Client: The target is a prealbumin-like fold domain-containing protein from Bacillales: MKSKKGELASLTGQIQKAKGAPKILQAGKYTVGKDLPAGRYLATPVGSGSNFVVWDYSGGLEVNTILGSNGNPSYTFEADDEYTIQTEATVKLSPIQ

The starting antibody Fv, with its heavy chain (HC) and light chain (LC) each numbered sequentially, is: VH: QVQLQESGPGLVKPSETLSLTCTVSGFFSSDYVWHWVRQAPGKGLEWLGVINLNGRTKYNTPFTSRLTISVDTSKNQFSLKLSSVTAADTAVYYCARAEFDAIDHWGQGTLVTVSS VL: EIVLTQSPDFQSVTPKEKVTITCRASQSIASYLHWYQQKPDQSPKLLIKHASTLHSGIPSRFSGSGSGTDFTLTINSLEAEDAATYYCQQAYSGPYTFGQGTKLEIK

Structure prediction before any mutation:
């Protein structure tokens, strides 16, 4: 668990603005490096949200969360080439860092 | 219906390279990754490594210096080479498919014996 | 490396009884644990993925539960055909690993 100063600095880094246009992904599967570039993203639900999963290139788990009012309001993650993003609802991915 | 079939020599001499090919009757897609798993006689399952359709791999730690997994999507095949084998490498070798993290299809397995 | 420890190693069981097999992970793997069945002289077969999701075609007498580090495979009303070795497996973090196996025999 981060200290309050470390937590604030981390939040400030995330708020230090997405460095590109957000990507809006409808429900489905997407390949990093093909459907969107590799990078660090803030995921936010566009509607009510649902399951949001990211698999690494070998099928291992990178992200498994629920976005929305019954889960996380947002989620920060790293995506590398050949990762698969699988979302059950429309999600907004904002590049950050 | 996906089917996987291992092929290769059943007998390999110590210090030489064990080489196997898995032929896949089915679709190669980005949703699937391809595993090698082995089982020494009377023992449990041991994960060796995984490859995706673009050739990126992960290997089990004891094998990182000896194991090479490769894929040829034009032939629907992926392969295993294990160098410098000893009697401890005698096992049934399985190829397998996973939809992301869960292995959902296994080949029939092929016994490879390492012996003089 | 994540070590999976199964219990028991071996169990002799009576048909129609409930059987419980456990798998403990050396660190949290959330719900990313899979169960396989291997009958004598056969390839392994996926039973349960992600701790509790029954794979297509698997009888409903099989169920799984758990998250974090402690996981359970349950066979309600054991049948003779369930004599096999059962393995848990994680693909949460590489290297991916299997438990040592639990052998079930019918009394």
């Amino acid at each position: 668990m981060k200290s309050k100063k470390g937590e604030l600095a981390s939040l400030t880094g995330q708020i230090q603005k997405a460095k590109g246009a957000p990507k809006i992904l409808q429900a489905g599967k997407y390949t990093v490096g093909k459907d969107l570039p590799a990078g660090r993203y803030l995921a936010t639900p566009v509607g009510s949200g649902s399951n949001f999963v990211v698999w690494d290139y070998s099928g291992g788990l990178e992200v498994n969360t629920i976005l929305g009012s019954n889960g996380n309001p947002s989620y920060t993650f790293e995506a590398d080439d050949e990762y698969t993003i699988q979302t059950e609802a429309t999600v907004k991915l904002s590049p950050i860092q | 219906q996906v089917q996987l079939q291992e092929s290769g020599p059943g007998l390999v001499k110590p210090s030489e390279t064990l080489s196997l090919t898995c032929t896949v009757s089915g679709f190669f897609s980005s949703d699937y990754v391809w595993h090698w798993v082995r089982q020494a006689p009377g023992k449990g399952l041991e994960w060796l490594g995984v490859i995706n359709l673009n050739g990126r791999t992960k290997y089990n730690t004891p094998f990182t210096s000896r194991l090479t997994i490769s894929v040829d999507t034009s032939k629907n095949q992926f392969s295993l080479k294990l160098s410098s084998v000893t009697a401890a490498d005698t096992a049934v070798y399985y190829c397998a498919r996973a939809e992301f993290d869960a292995i959902d299809h296994w080949g029939q397995g092929t016994l490879v014996t390492v012996s003089s | 490396e994540i070590v999976l420890t199964q219990s028991p190693d071996f169990q002799s069981v009576t048909p129609k009884e409930k059987v419980t097999i456990t798998c403990r992970a050396s660190q949290s793997i959330a719900s990313y644990l899979h169960w396989y069945q291997q009958k004598p002289d056969q390839s392994p077969k996926l039973l349960i993925k992600h701790a509790s999701t029954l794979h297509s075609g698997i009888p409903s007498r099989f169920s799984g539960s758990g998250s974090g580090t402690d996981f359970t495979l349950t066979i309600n009303s054991l049948e003779a055909e369930d004599a096999a070795t059962y393995y848990c497996q994680q693909a949460y973090s590489g290297p991916y690993t299997f438990g040592q196996g639990t052998k079930l025999e019918i009394k």

Consultant: Every structure and effect described here is computed, not measured.

Client: The first round is HC D101E, in CDR-H3. The aspartate rests against target W55 and shares a backbone hydrogen bond with target G59. Would this variant bind more weakly than the start, or more strongly?

Consultant: More weakly, the prediction says. Glutamate hydrogen-bonds to W55, but the G59 bond goes, and neither it nor LC Y32 now packs against W55. The longer side chain probably fits less well. The start remains the parent, our best design so far.

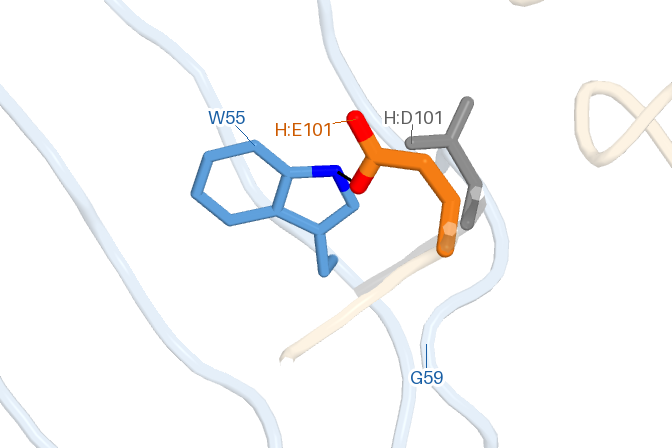
HC D101E near target W55 and G59, with the old side chain gray, the new one orange and target residues blue. Each close-up shows one of several predicted models, with close polar atoms joined by dashes; only those that persist from model to model count as bonds in the text.

Client: HC E99 in CDR-H3 only grazes target K29. Does E99Q weaken or strengthen binding?

Consultant: Neither; predicted binding is steady. Glutamine makes no lasting target contact, so the charge seems to matter little. The parent stays.

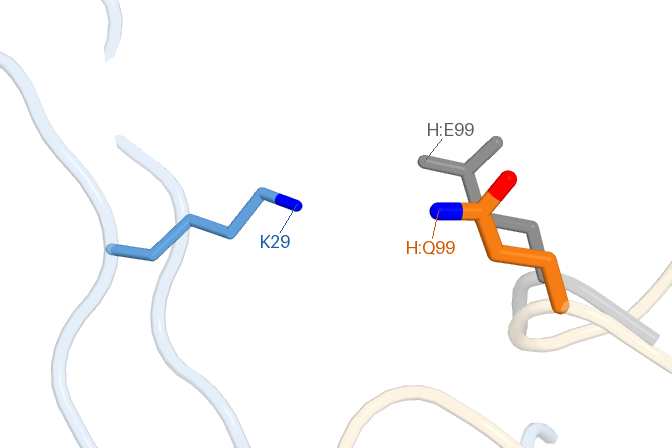
HC E99Q beside target K29.

Client: HC V50 in CDR-H2 brushes target S58. Could you say whether V50T is favourable?

Consultant: It is predicted to be unfavourable. Threonine sits against S58, but HC N52 loses its hydrogen bond to the target Y57 backbone, and HC R56 its salt bridge to target E82. A polar group here may unsettle the loop.

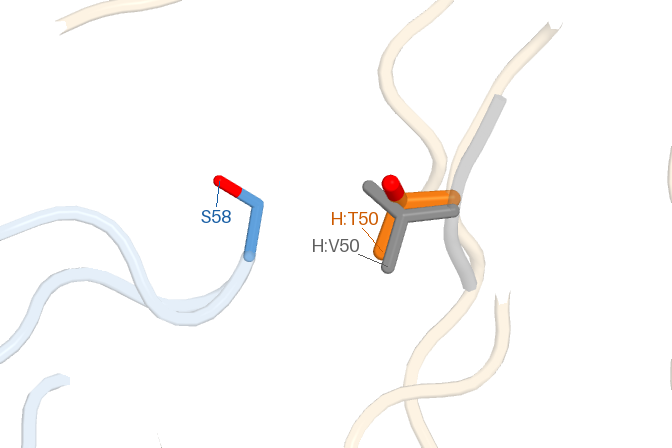
HC V50T beside target S58.

Client: HC F100 in CDR-H3 lies against target K29, W55 and T84. Would F100L bind more weakly or more strongly than the parent?

Consultant: More strongly, by prediction, so it becomes the parent. Leucine keeps W55 and T84, and HC V50 settles against target S58, although the salt bridge from HC D31 to K29 and hydrogen bonds to S58 disappear. A smaller hydrophobic group may fit these strands better.

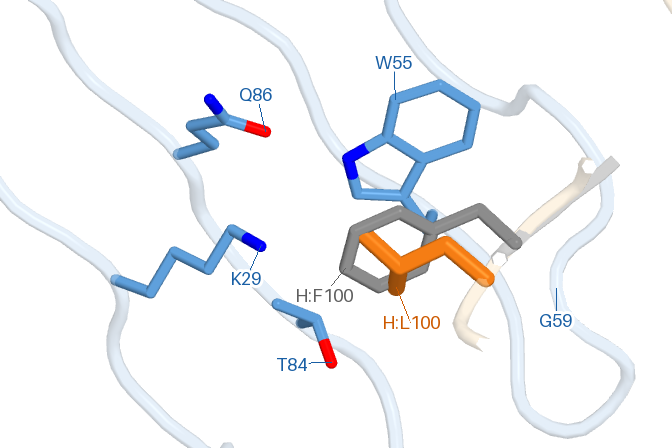
HC F100L with target K29, W55, G59, T84 and Q86.

Client: With HC L100 resting on target W55 and T84, does L100T weaken or strengthen binding?

Consultant: It greatly weakens predicted binding. Threonine keeps only W55, and is probably too short and polar to cover this patch.

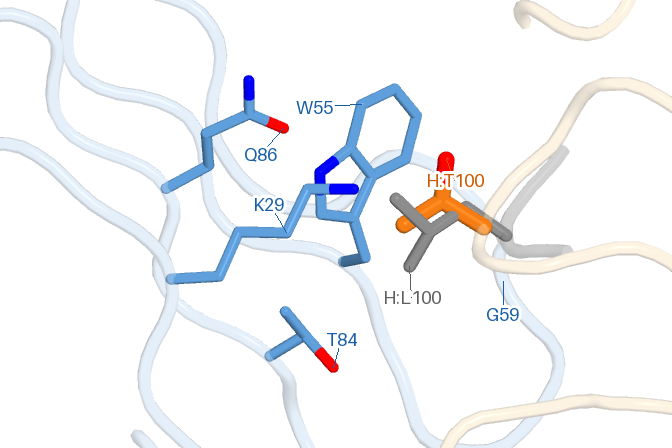
HC L100T with target K29, W55, G59, T84 and Q86.

Client: HC N52 in CDR-H2 hydrogen-bonds to the target's E82 and Y57 backbone. Is N52L a favourable change?

Consultant: No, it is predicted to be highly unfavourable, and no reliable bound arrangement emerges. Leucine is similar in size but cannot make those bonds, which may be why.

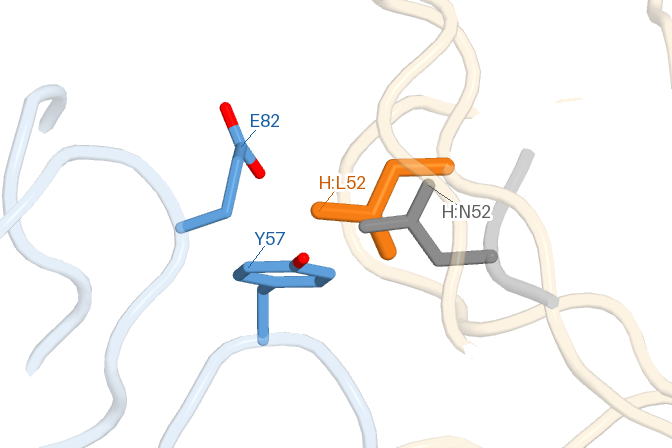
HC N52L near target Y57 and E82.

Client: In the current parent, HC D101 leans on target W55. Would D101L bind more weakly or more strongly?

Consultant: Far more weakly, as modelled. The antibody's placement is too uncertain to read contacts. Taken with the glutamate result, this suggests that both aspartate's short reach and its polarity matter.

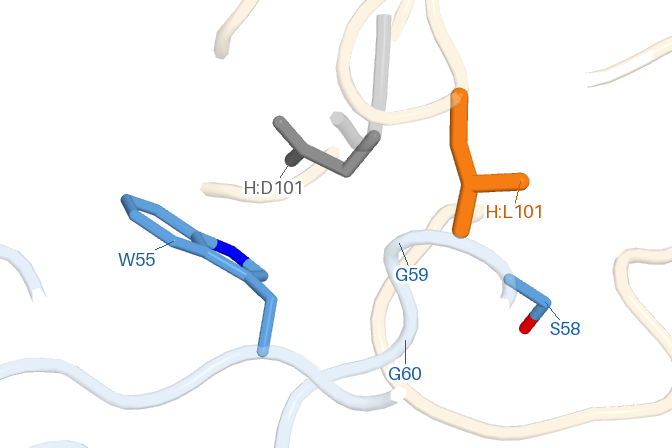
HC D101L with target W55, S58, G59 and G60.

Client: LC G94 in CDR-L3 has no stable contact with the target. Does G94R weaken or strengthen binding?

Consultant: It strengthens predicted binding and is carried forward. Arginine forms a salt bridge with target D56 and a hydrogen bond with target S58, while HC K58 gives up its contacts with both. The long side chain probably helps by reaching a loop that glycine cannot.

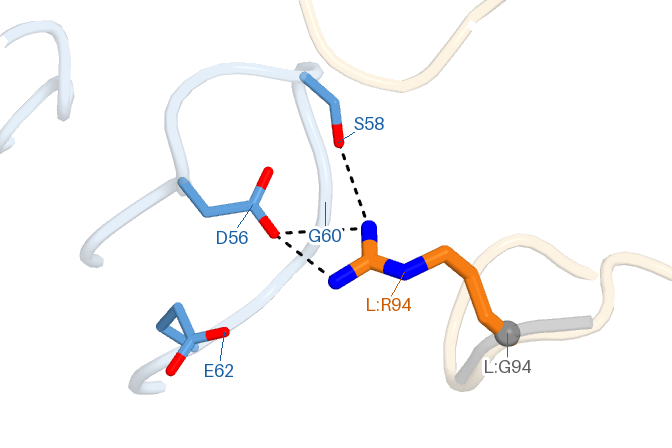
LC G94R with target D56, S58, G60 and E62.

Client: HC T57 in CDR-H2 hydrogen-bonds through its backbone to target Y57. Could you say whether T57V is favourable?

Consultant: It is neutral in the prediction. Valine only skims Y57, so that bond appears dispensable. The parent keeps threonine.

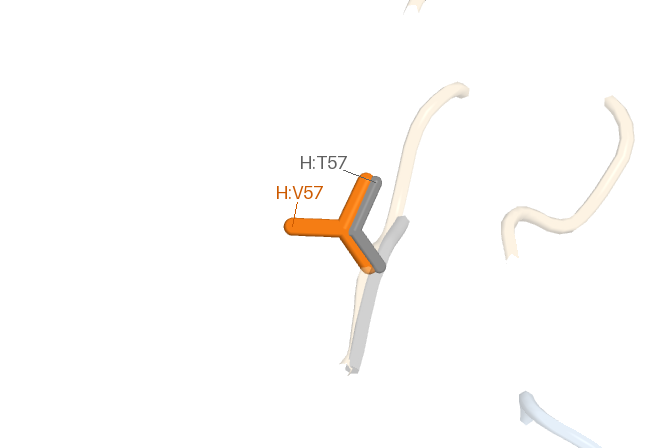
HC T57V, with no target residue close enough to draw.

Client: HC V50 now sits against target S58. Would V50K bind more weakly or more strongly than the parent?

Consultant: Far more weakly, by prediction, with no dependable picture of the complex. A long, charged side chain probably cannot be accommodated where the small, nonpolar valine sits.

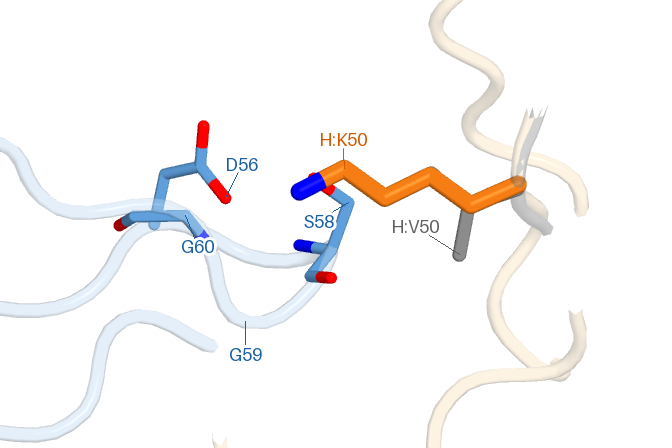
HC V50K laid onto the parent's pose, with target D56, S58, G59 and G60.

Client: HC N54 in CDR-H2 presses against target E82 and hydrogen-bonds to it. Does N54S weaken or strengthen binding?

Consultant: It strengthens modelled binding and joins the parent. Serine keeps the hydrogen bond without the packing, and LC Y96 gains a bond to the target G59 backbone. A smaller donor may meet the carboxylate with less crowding.

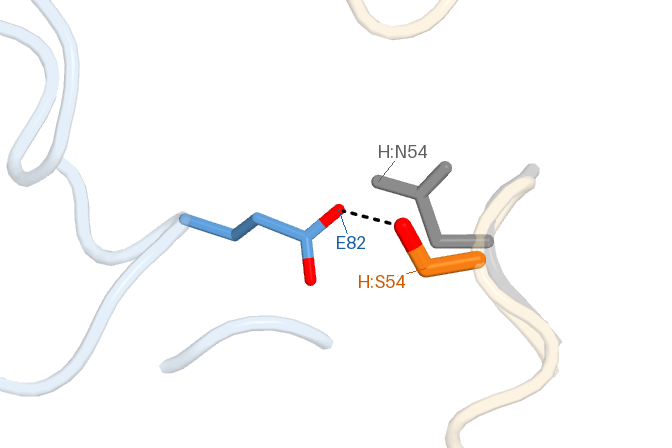
HC N54S beside target E82.

Client: This round is HC N52R, replacing the asparagine bonded to the target's E82 and Y57 backbone. Is that favourable?

Consultant: No, it is predicted to be very unfavourable. Yet arginine bonds to both residues' backbones, lies against both and forms a salt bridge with E82. These contacts do not explain the drop.

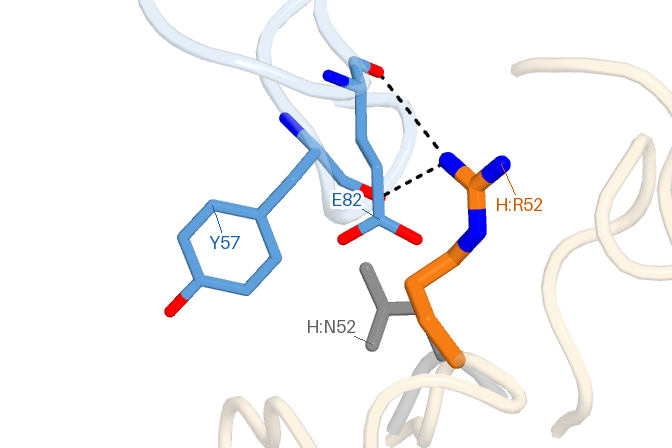
HC N52R near target Y57 and E82.

Client: LC Y32 in CDR-L1 nestles against target W55, L61 and N64, and hydrogen-bonds to N64. Would Y32R bind more weakly or more strongly?

Consultant: Weaker binding is expected. Arginine keeps L61 and the N64 bond but loses W55, and LC R94 and LC Y96 lose their bonds to the target backbone. A flexible chain seems a poor substitute for the broad ring.

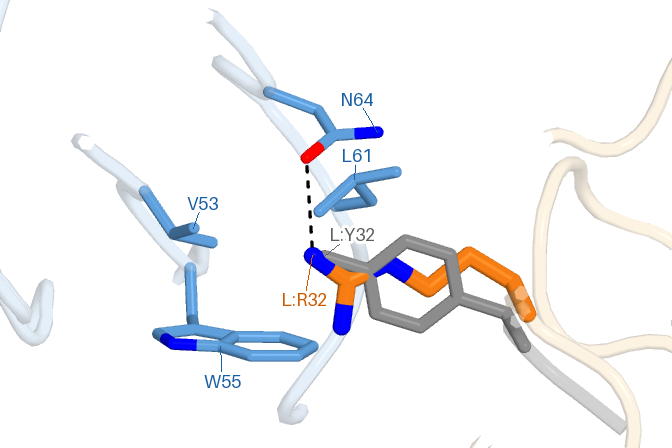
LC Y32R with target V53, W55, L61 and N64.

Client: LC Y96 in CDR-L3 hydrogen-bonds to the target G59 backbone. Does Y96E weaken or strengthen binding?

Consultant: Neither; computed binding holds about level. Glutamate finds no consistent partner on the target, suggesting that the bond contributes little. Tyrosine stays in the parent.

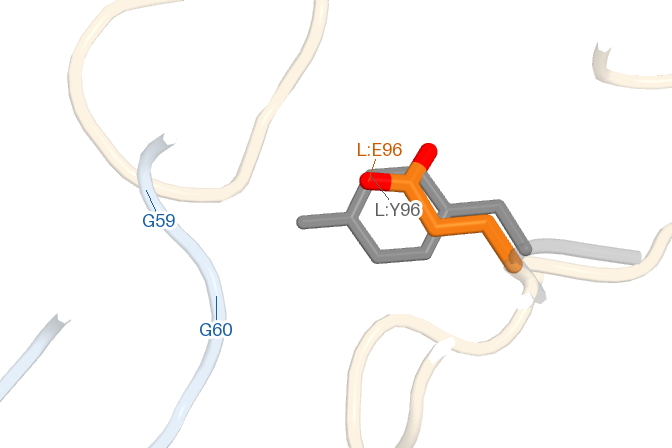
LC Y96E near target G59 and G60.

Client: HC S54 hydrogen-bonds to target E82. Could you say whether S54D is favourable?

Consultant: It is unfavourable in the prediction. Aspartate puts a negative charge beside E82, which also loses its hydrogen bond from HC N52 and its salt bridge with HC R56. Repulsion is the likely cause, and serine stays.

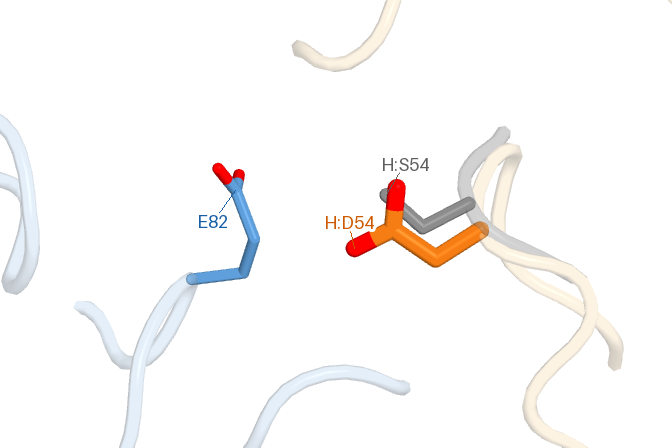
HC S54D beside target E82.

Client: LC Y32T replaces the ring touching target W55, L61 and N64. Would it bind more weakly or more strongly than the parent?

Consultant: More weakly, as modelled. Threonine makes only glancing contact with L61, and is probably too short to span the patch.

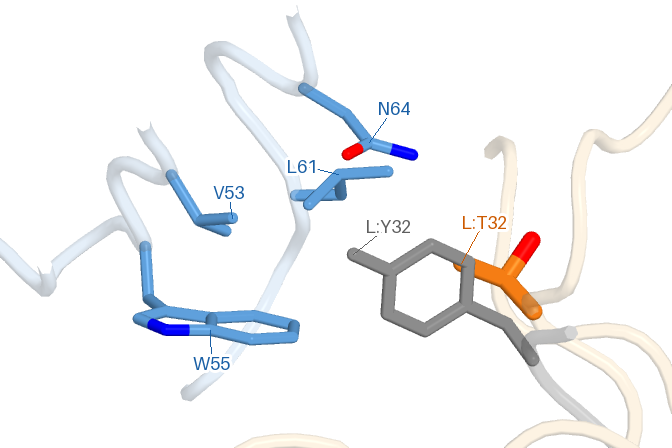
LC Y32T with target V53, W55, L61 and N64.

Client: LC Y32H swaps that same tyrosine, against target W55, L61 and N64, for another ring. Does it weaken or strengthen binding?

Consultant: It weakens predicted binding. Histidine retains L61 and the N64 bond but misses W55. All three replacements lose W55, suggesting that tyrosine's reach across the patch matters.

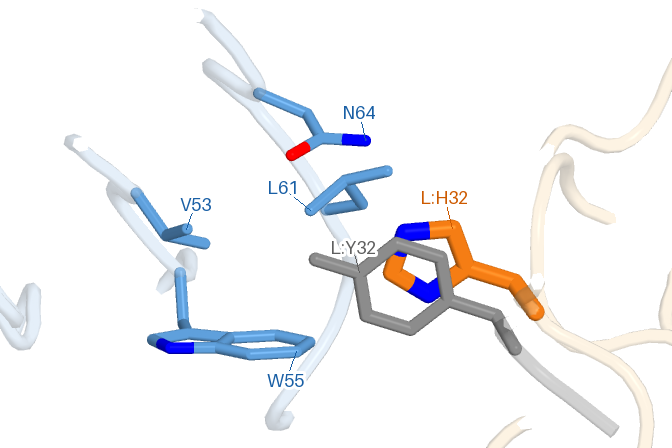
LC Y32H with target V53, W55, L61 and N64.

Client: Which design is best overall?

Consultant: The one carrying HC N54S/F100L and LC G94R. It is predicted to bind far better than the start, with a confidently modelled interface: VH: QVQLQESGPGLVKPSETLSLTCTVSGFFSSDYVWHWVRQAPGKGLEWLGVINLSGRTKYNTPFTSRLTISVDTSKNQFSLKLSSVTAADTAVYYCARAELDAIDHWGQGTLVTVSS VL: EIVLTQSPDFQSVTPKEKVTITCRASQSIASYLHWYQQKPDQSPKLLIKHASTLHSGIPSRFSGSGSGTDFTLTINSLEAEDAATYYCQQAYSRPYTFGQGTKLEIK

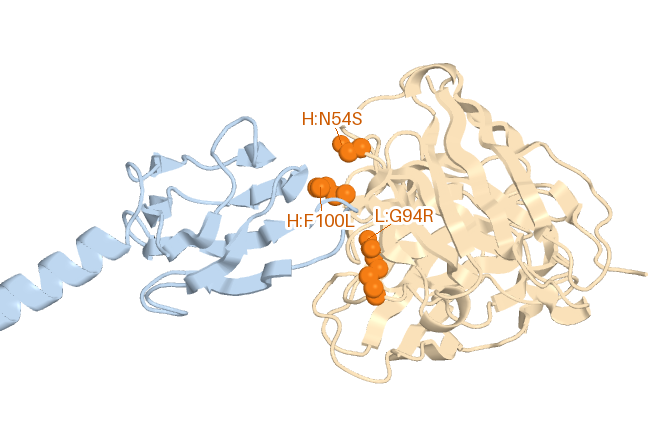
The whole final complex, with the target pale blue, the binder pale orange and side chains that differ from the start as orange spheres.

Client: What does this target want from a binder?

Consultant: Around target W55, the predictions favour closely fitted packing: leucine at HC 100, also covering target T84; aspartate at HC 101; and tyrosine at LC 32, extending to target L61 and N64.

At the acidic patch of target D80 and E82, they favour compact, neutral hydrogen-bond donors, asparagine at HC 52 and serine at HC 54. HC R56 forms salt bridges with both acids, though no round tests it. At target S58, they favour a small nonpolar valine at HC 50 and an arginine at LC 94, which in the final design hydrogen-bonds to that serine's side chain and backbone.

HC 57, HC 99 and LC 96 each tolerate the one substitution tried. The predictions argue against a negative charge beside target E82, polar or charged residues at HC 50, threonine at HC 100, and replacing HC N52, HC D101 or LC Y32, even when the substitute appears to make more contacts.